The chemical problem at this site is a mixed surface: nonpolar side chains on a sheet, with charged residues and polar loops close by. A binder has to cover the greasy part while satisfying the polar groups it buries along the way. The target is a PknH-like extracellular domain-containing protein from Mycobacterium, and the binder is a 68-residue helical miniprotein. The structures are computed, as is every verdict on whether a mutation strengthens, weakens or maintains binding.

Target sequence: MLAPVDLVNTLLSTTGIVVDRTTAEMSEPAPGNTLSDDGCLGALIGFQGPTYKNSGYTAMLAELMEKPQSKPGYVVVQGAVIFASADQARAFVTAQAEQWRTCAGRTVTQVNKGATSTWTFREISGNPPDIALQHTLANSPVVCQHVIHAVSNVVIDVNACAPGIINQARQIANQMATRIPA

Starting binder: MNFEGMSFLEKEREILIEQVRENPKISPRLRKRLIKILESAPDDAESEEELFSLLAMIRFRLFFFDEF

Predicted starting complex, target first:
Amino acid sequence: MLAPVDLVNTLLSTTGIVVDRTTAEMSEPAPGNTLSDDGCLGALIGFQGPTYKNSGYTAMLAELMEKPQSKPGYVVVQGAVIFASADQARAFVTAQAEQWRTCAGRTVTQVNKGATSTWTFREISGNPPDIALQHTLANSPVVCQHVIHAVSNVVIDVNACAPGIINQARQIANQMATRIPA
Amino acid sequence: MNFEGMSFLEKEREILIEQVRENPKISPRLRKRLIKILESAPDDAESEEELFSLLAMIRFRLFFFDEF
């Protein structure tokens, strides 16, 4: 189901990306870590508990990959979120597409104990059940792409951040889609 | 970035080090690795843009499964 780490290194034109951890639980935001528009949390970051709450998902598995060295911006999270039916998986992506449209072209600020990071969303590409959105960090060459894609009863959720990202998160998501039984 | 900007980034780095040290949700292995990266960052970063990016990307990384 998940893309092999060697393929991820190849797609990102680099070496040294390794699997750091695997989890079966959604990520939960801390109260002291705020976003200037909470409605854009799911557009910015995958696997967030508030985003998937009441979606009907029944299980998930995510794998976080990164370079162990201090090079900035090589983060990949790939995972699958299981729904009871294909209709529920597609409905999730349709609802997220509506939410992401309110964020496209806008800037959001993440604040944590006085430290700020400013992210600007690009334009959405694709349509439900397969959408992608880039976001860029102010004063940084790092680009991130966030992709969600419903295949059967599975939502594929991929976040890829690196210098020079163009469409690599979608390439990872496409590889994952080929590994899901029809 | 001017001297005041570098002082600001150093304050942000020190705050992030403290957060990583004291967060019980971060595994011991990840904590040790992040602290090493953060402590060496002034020597390893070749520009203030690179240091800023490193700090911001560590913060973004912690949004995945290690938030506090």
């Amino acid at each position: 189901m998940l893309a092999p780490v060697d393929l991820v290194n190849t797609l990102l034109s680099t070496t040294g990306i390794v699997v750091d951890r695997t989890t079966a639980e959604m990520s939960e935001p801390a109260p002291g870590n705020t976003l200037s528009d909470d409605g854009c949390l799911g557009a910015l970051i995958g696997f967030q508990g508030p985003t998937y709450k009441n979606s009907g998902y029944t299980a998930m598995l995510a794998e976080l990959m990164e370079k162990p060295q201090s090079k900035p911006g090589y983060v990949v999270v790939q995972g699958a979120v299981i729904f009871a039916s294909a209709d529920q998986a597609r409905a999730f992506v349709t609802a997220q597409a509506e939410q992401w449209r309110t964020c496209a072209g806008r800037t959001v600020t993440q604040v944590n104990k006085g430290a700020t990071s400013t992210w600007t969303f690009r334009e959405i590409s694709g349509n439900p059940p397969d959408i992608a959105l880039q976001h860029t960090l102010a004063n940084s060459p790092v680009v991130c792409q966030h992709v969600i894609h419903a295949v059967s009863n599975v939502v594929i959720d991929v976040n890829a951040c690196a210098p020079g990202i163009i469409n690599q998160a979608r390439q990872i998501a496409n590889q994952m889609a080929t590994r899901i039984p029809a | 970035m001017n001297f005041e900007g570098m002082s600001f980034l150093e304050k942000e780095r020190e705050i992030l080090i403290e957060q990583v040290r004291e967060n019980p949700k971060i595994s011991p292995r990840l904590r040790k690795r992040l602290i090493k990266i953060l402590e060496s960052a002034p020597d390893d970063a070749e520009s203030e843009e690179e240091l800023f990016s490193l700090l911001a990307m560590i913060r973004f990384r912690l949004f995945f499964f290690d938030e506090f």

Each design is compared with the reference, meaning the best design so far. Mutated positions always belong to the binder.

The first design changes F to D at position 63, at the end of helix 3. The phenylalanine rests against target N33, I45 and Q110, and its backbone hydrogen-bonds to S27 and Q48. The modelled interaction gets weaker, and the mutation is dropped. No reliable pose emerges, but a plausible cause is the cost of burying a carboxylate beside the target's nonpolar I45.

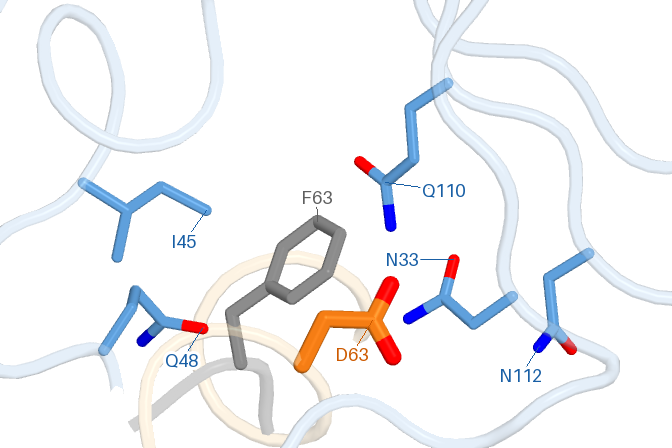
F to D at position 63, overlaid on the earlier pose near target N33, I45 and Q110, with the old side chain gray, the new one orange and target residues blue. These views use one predicted model apiece and draw its polar contacts as dashes; the text counts only contacts that most of the models share.

Next comes R to H at position 59 in helix 3, where arginine only grazes target Q110, N112 and A115 through S117. This is expected to hurt badly, so arginine stays. The complex cannot be placed with confidence, and such light original contacts do not explain so large a loss.

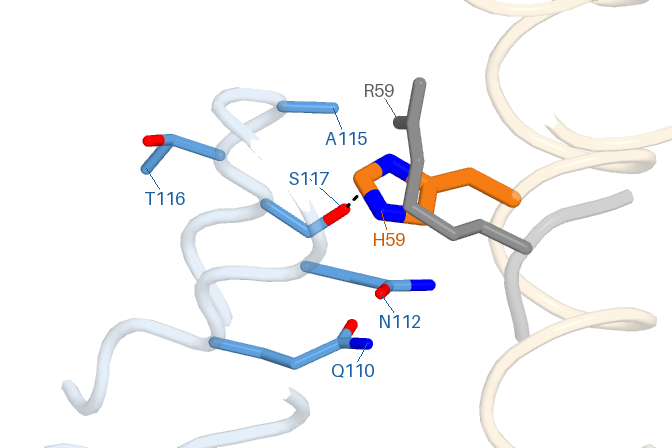
R to H at position 59, beside target Q110, N112, A115, T116 and S117.

Another helix 3 arginine changes in R to M at position 61. It forms salt bridges with target D20 and E66 and touches L64, but also sits near the positive R21. The modelled interaction gets stronger, making this the reference. Methionine lies against target E66 and V75. Probably a neutral, flexible chain suits the edge of the nonpolar patch and avoids repulsion from R21, which outweighs the lost salt bridges.

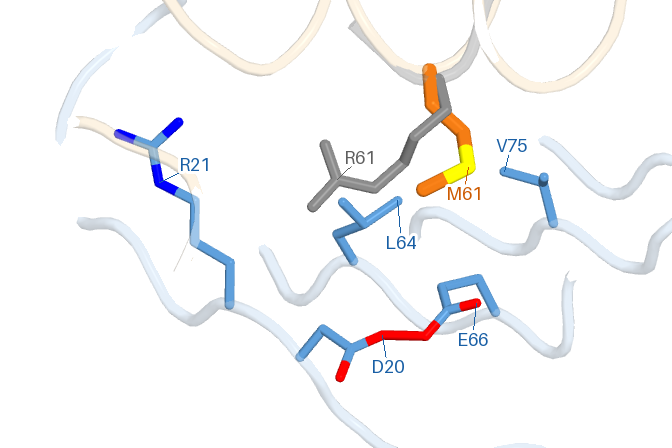
R to M at position 61, among target D20, R21, L64, E66 and V75.

A to R at position 41 alters a helix 2 residue with no lasting target contact. Predicted binding is essentially unchanged, and alanine is kept. Arginine finds no steady partner either, so its charge presumably has little to act on.

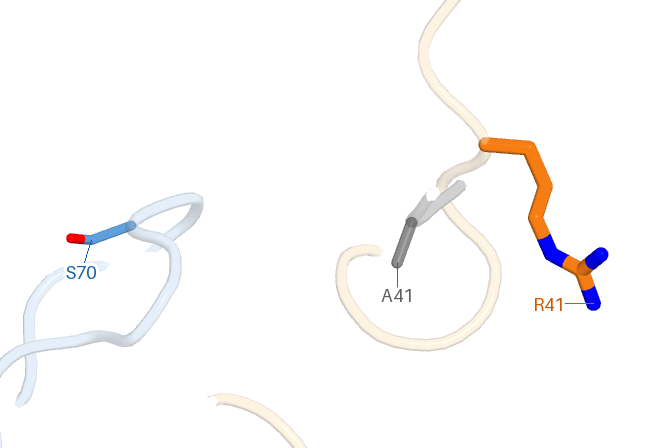
A to R at position 41, shown with target S70.

The next design combines E to D at position 12, R to L at position 33 and D to Q at position 66. E12 in helix 1 touches target A115, and R33 in helix 2 pairs with target D20 and E66. D66, in the binder's tail, meets target S27 and hydrogen-bonds to the E28 backbone. The modelled interaction holds level, and none of these is adopted. D12 still reaches A115, L33 leans on target P68, and Q66 lies along target P29 and A30 while hydrogen-bonding to N33. Gains and losses may cancel, or each may be small.

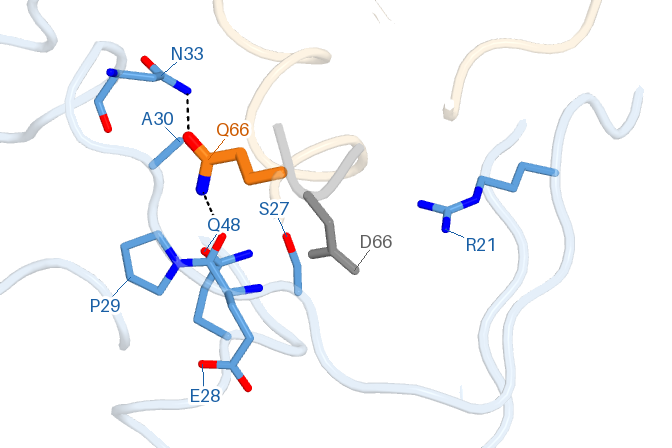
D to Q at position 66, near target S27, E28, P29, A30 and N33.

With A to S at position 56, the residue in question is a helix 3 alanine facing target L137. The mutation is expected neither to help nor to hurt, and the reference stands. Serine keeps that contact and adds a hydrogen bond to target S117, which perhaps only repays the cost of taking its hydroxyl out of water.

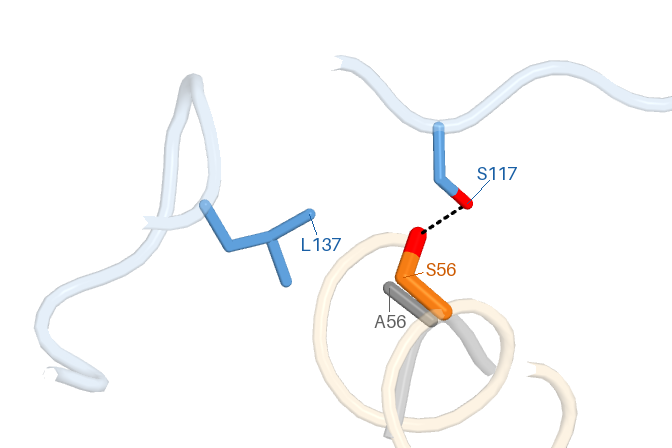
A to S at position 56, with target S117 and L137.

R to H at position 33 replaces the arginine that pairs with target D20 and E66, this time alone. Predicted binding stays about the same, so arginine remains. Histidine touches target P68 and makes no salt bridge. Those ion pairs apparently contribute little net energy, as is common where water competes for the charges.

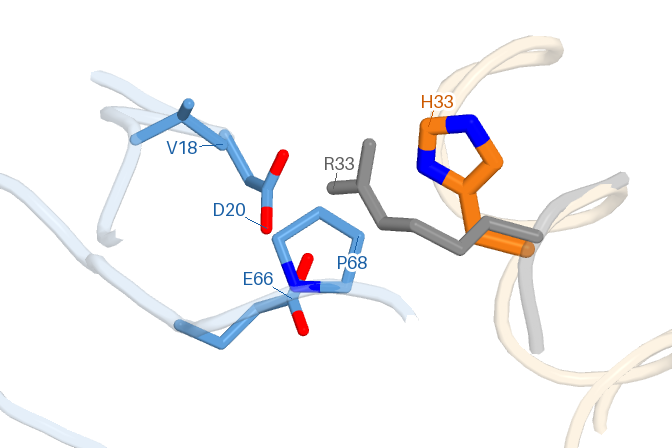
R to H at position 33, near target V18, D20, E66 and P68.

Back in helix 3, S to T at position 53 changes a serine that touches target P72 and hydrogen-bonds to S140. This is expected to help, and it joins the reference. Threonine keeps the S140 bond, while binder M61 gains contact with target L64. The added methyl may restrain the hydroxyl or subtly reseat the helix, though the contacts do not settle the reason.

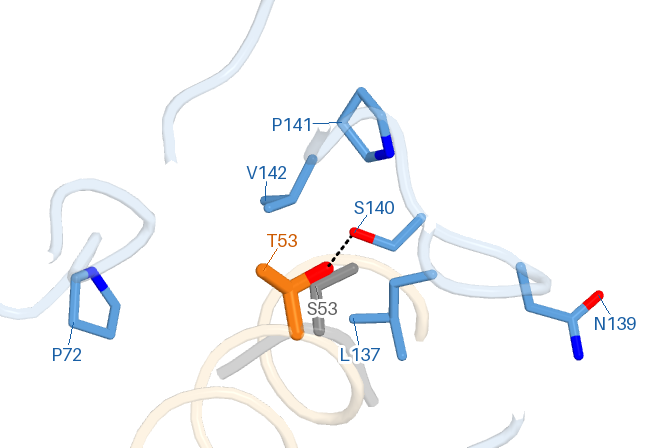
S to T at position 53, beside target P72, L137, S140 and V142.

Then F to H at position 52, F to Y at position 64 and D to F at position 66 arrive together. F52 in helix 3 lies on target L137, N139 and S140. In the tail, F64 contacts target R21, T23, F47, A62, L64 and V77, while D66 just brushes M26 through E28. The modelled interaction strengthens, and all three are carried forward.

H52 hydrogen-bonds to the target's A138 backbone. Y64 nestles among target I45, G46, F47, L64 and V77, hydrogen-bonding to the G46 backbone and N159, and F66 rests on target R21. Rings that supply both packing and polar partners plausibly suit this mixed surface, but no single mutation can take the credit.

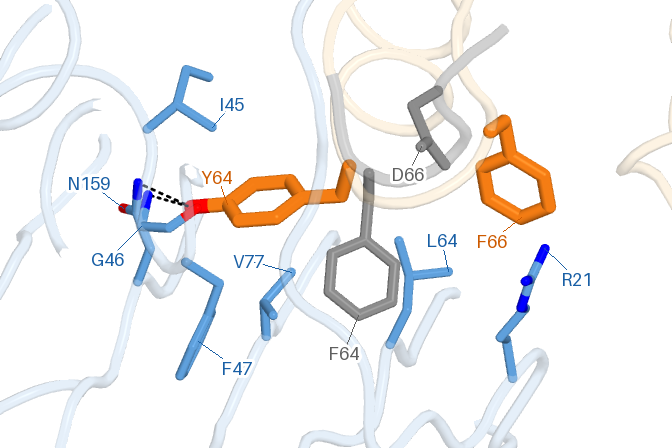
F to Y at position 64 and D to F at position 66, with target R21, I45, G46, F47, L64, V77 and N159.

F to S at position 63 removes a ring that now touches target N33, L41, I45 and Q110, with its backbone bonded to S27. The result is a stronger modelled interaction and a new reference. Serine preserves the backbone bond and adds a hydrogen bond to target Q110. The earlier aspartate may therefore have suffered from its charge more than from losing the ring, although it was tried in a different background.

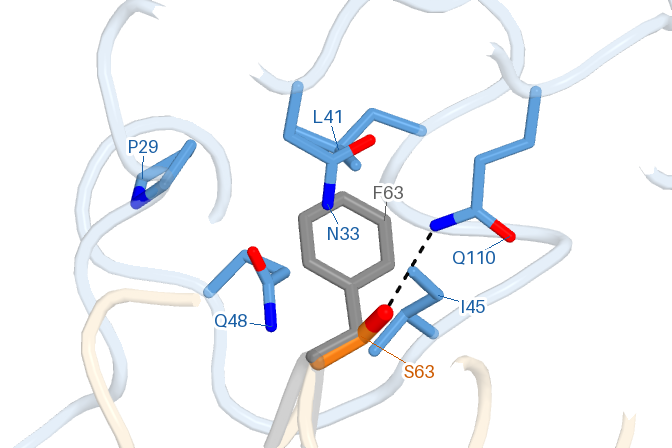
F to S at position 63, near target N33, L41, I45, Q48 and Q110.

At the binder's C-terminus, F to L at position 68 replaces a residue that touches target N112 and bonds through its backbone to target N33. Predicted binding barely moves, and phenylalanine is retained. Leucine keeps the backbone bond but loses N112, suggesting that the ring adds little.

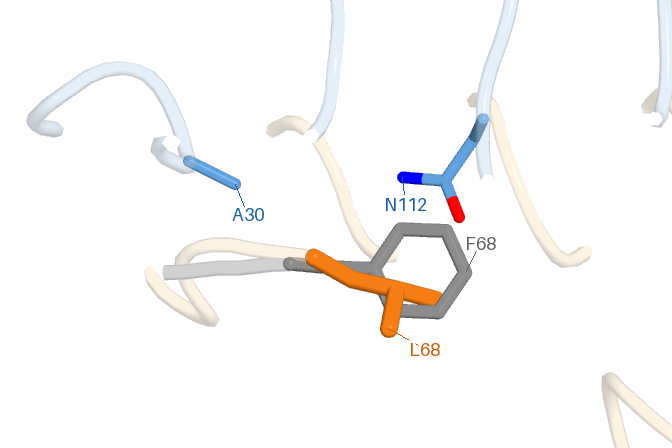
F to L at position 68, with target A30 and N112.

Another design brings I to Q at position 17, Y to F at position 64 and F to A at position 66. I17 in helix 1 has no persistent target contact, Y64 fills its pocket and bonds to target G46 and N159, and F66 covers target R21 and L64. The modelled interaction gets much weaker, so the set is discarded. F64 occupies much the same pocket without the hydroxyl's bonds, A66 hardly reaches target S27 and E28, and Q17 stays clear of the target. The tail losses are likely contributors, but glutamine could also disturb the binder's fold.

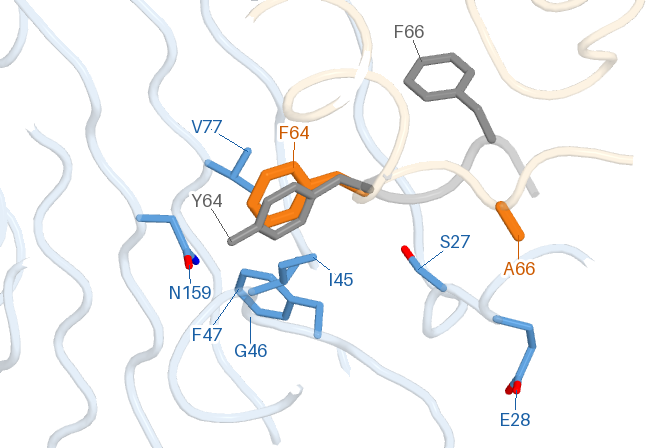
Y to F at position 64 and F to A at position 66, with target S27, E28, G46, F47, V77 and N159.

R to L at position 59 changes an arginine that, in this reference, touches target A115 and hydrogen-bonds to S117. It is expected to hurt, and is not kept. Leucine contacts target A115 and T116 without the S117 bond, and binder Q19 loses its bond to target N112. Taken with the histidine result, this suggests that arginine's long reach and charged tip suit this polar strand.

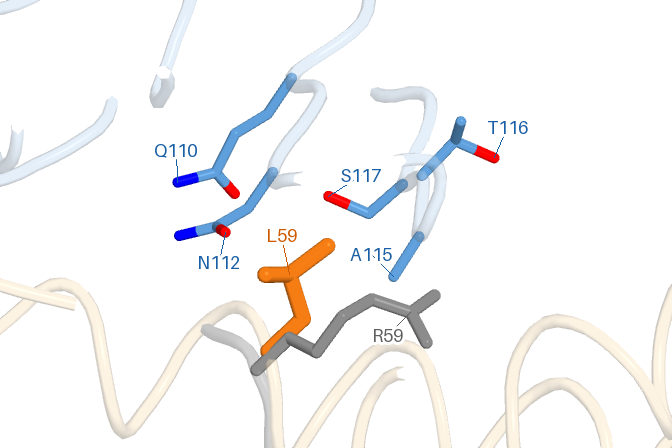
R to L at position 59, beside target N112, A115, T116 and S117.

A further design makes A to S at position 56, S to N at position 63 and F to S at position 65. A56 faces target L137, and S63 bonds to target S27 and Q110. The tail's F65 sits among target T23, S27, F47, A62 and V77, with backbone bonds to R21 and S27. Predicted binding falls sharply, and the reference is unchanged. There is no dependable pose to inspect. Serine at 56 was tolerated earlier, so suspicion falls on the lost F65 ring, though the bulkier asparagine may share the blame.

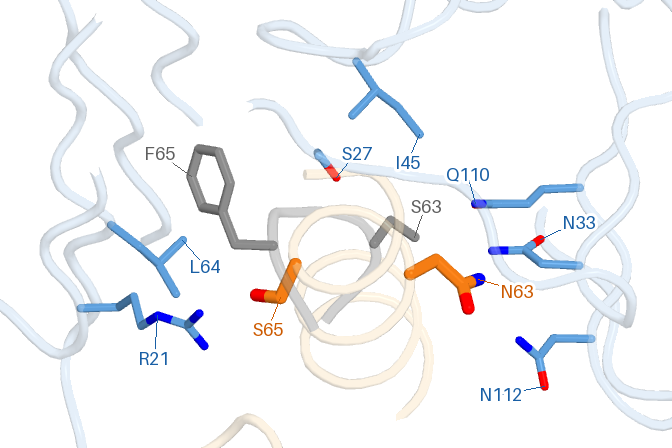
F to S at position 65 and S to N at position 63, overlaid on the earlier pose near target R21, S27, I45, L64 and Q110.

E to Y at position 49 is combined with Y to N at position 64 and F to Q at position 65. E49 in helix 3 touches target S140 and P141, while the two tail rings cover the patch around target F47 and V77. The modelled interaction is far weaker, and these mutations are set aside. No convincing pose is found. Polar amides probably cannot replace rings on that nonpolar surface, but the effect of Y49 cannot be separated out.

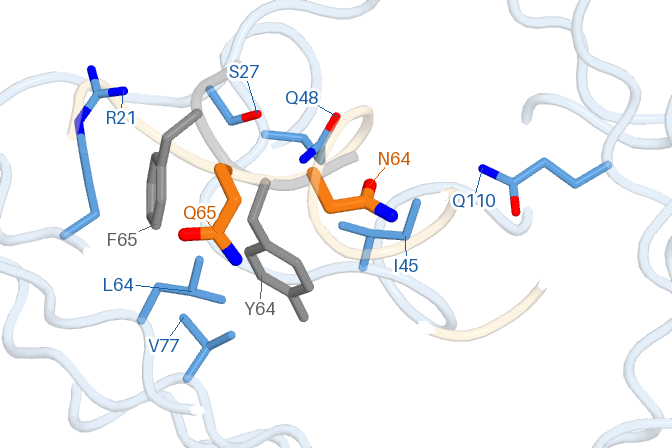
F to Q at position 65 and Y to N at position 64, overlaid on the earlier pose near target R21, S27, I45, L64 and V77.

R to Y at position 33 swaps the arginine that pairs with target D20 and E66 and touches P68. Predicted binding is comparable, so arginine stays. Tyrosine keeps only the P68 contact, as seen with leucine and histidine, again implying that these salt bridges are dispensable.

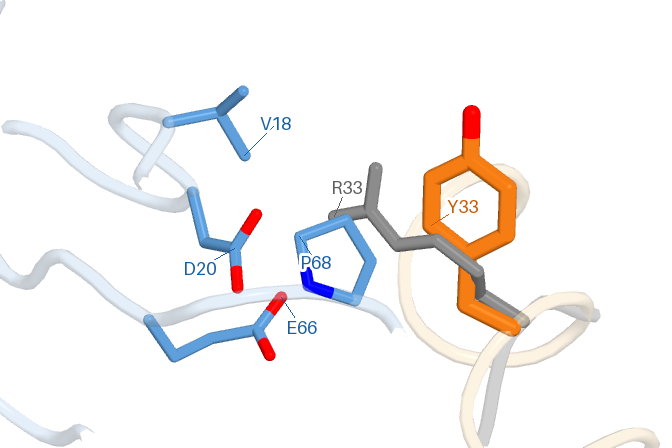
R to Y at position 33, near target V18, D20, E66 and P68.

The best design overall carries H52, T53, M61, S63, Y64 and F66. Its interface is confidently modelled, and it is predicted to bind far more strongly than the start.

Final binder: MNFEGMSFLEKEREILIEQVRENPKISPRLRKRLIKILESAPDDAESEEELHTLLAMIRFMLSYFFEF

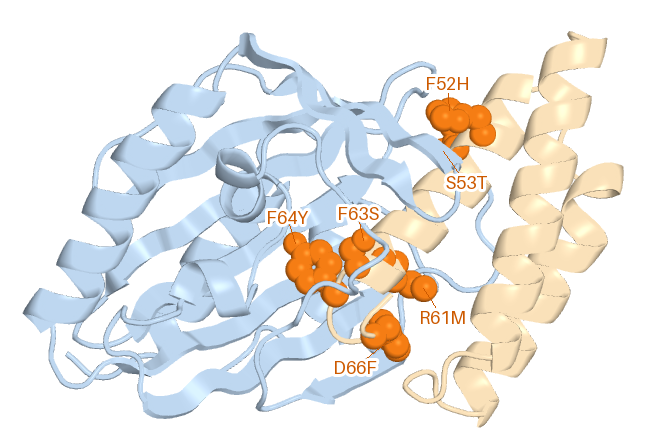
The final complex, with the target pale blue, the binder pale orange and side chains that differ from the start as orange spheres.

The predictions favor a binder that grips this target with helix 3 and the tail after it. Binder M57 and F60, never varied here, cover the nonpolar area around target W119 and C161, and neutral M61 is preferred to arginine beside target L64 and V75. Aromatic Y64 and F65 occupy the patch around target F47 and V77, with the tyrosine hydroxyl bonded to G46 and N159. Support for those rings, and for H52 and F66, comes from combined mutations.

Around this core, the predictions favor threonine at 53 for target S140, arginine at 59 for target S117, and small, neutral serine at 63 for target Q110. Binder positions 33, 41, 56 and 68 tolerate the substitutions tried. They argue against aspartate at 63, histidine or leucine at 59, and stripping the rings from positions 64 to 66.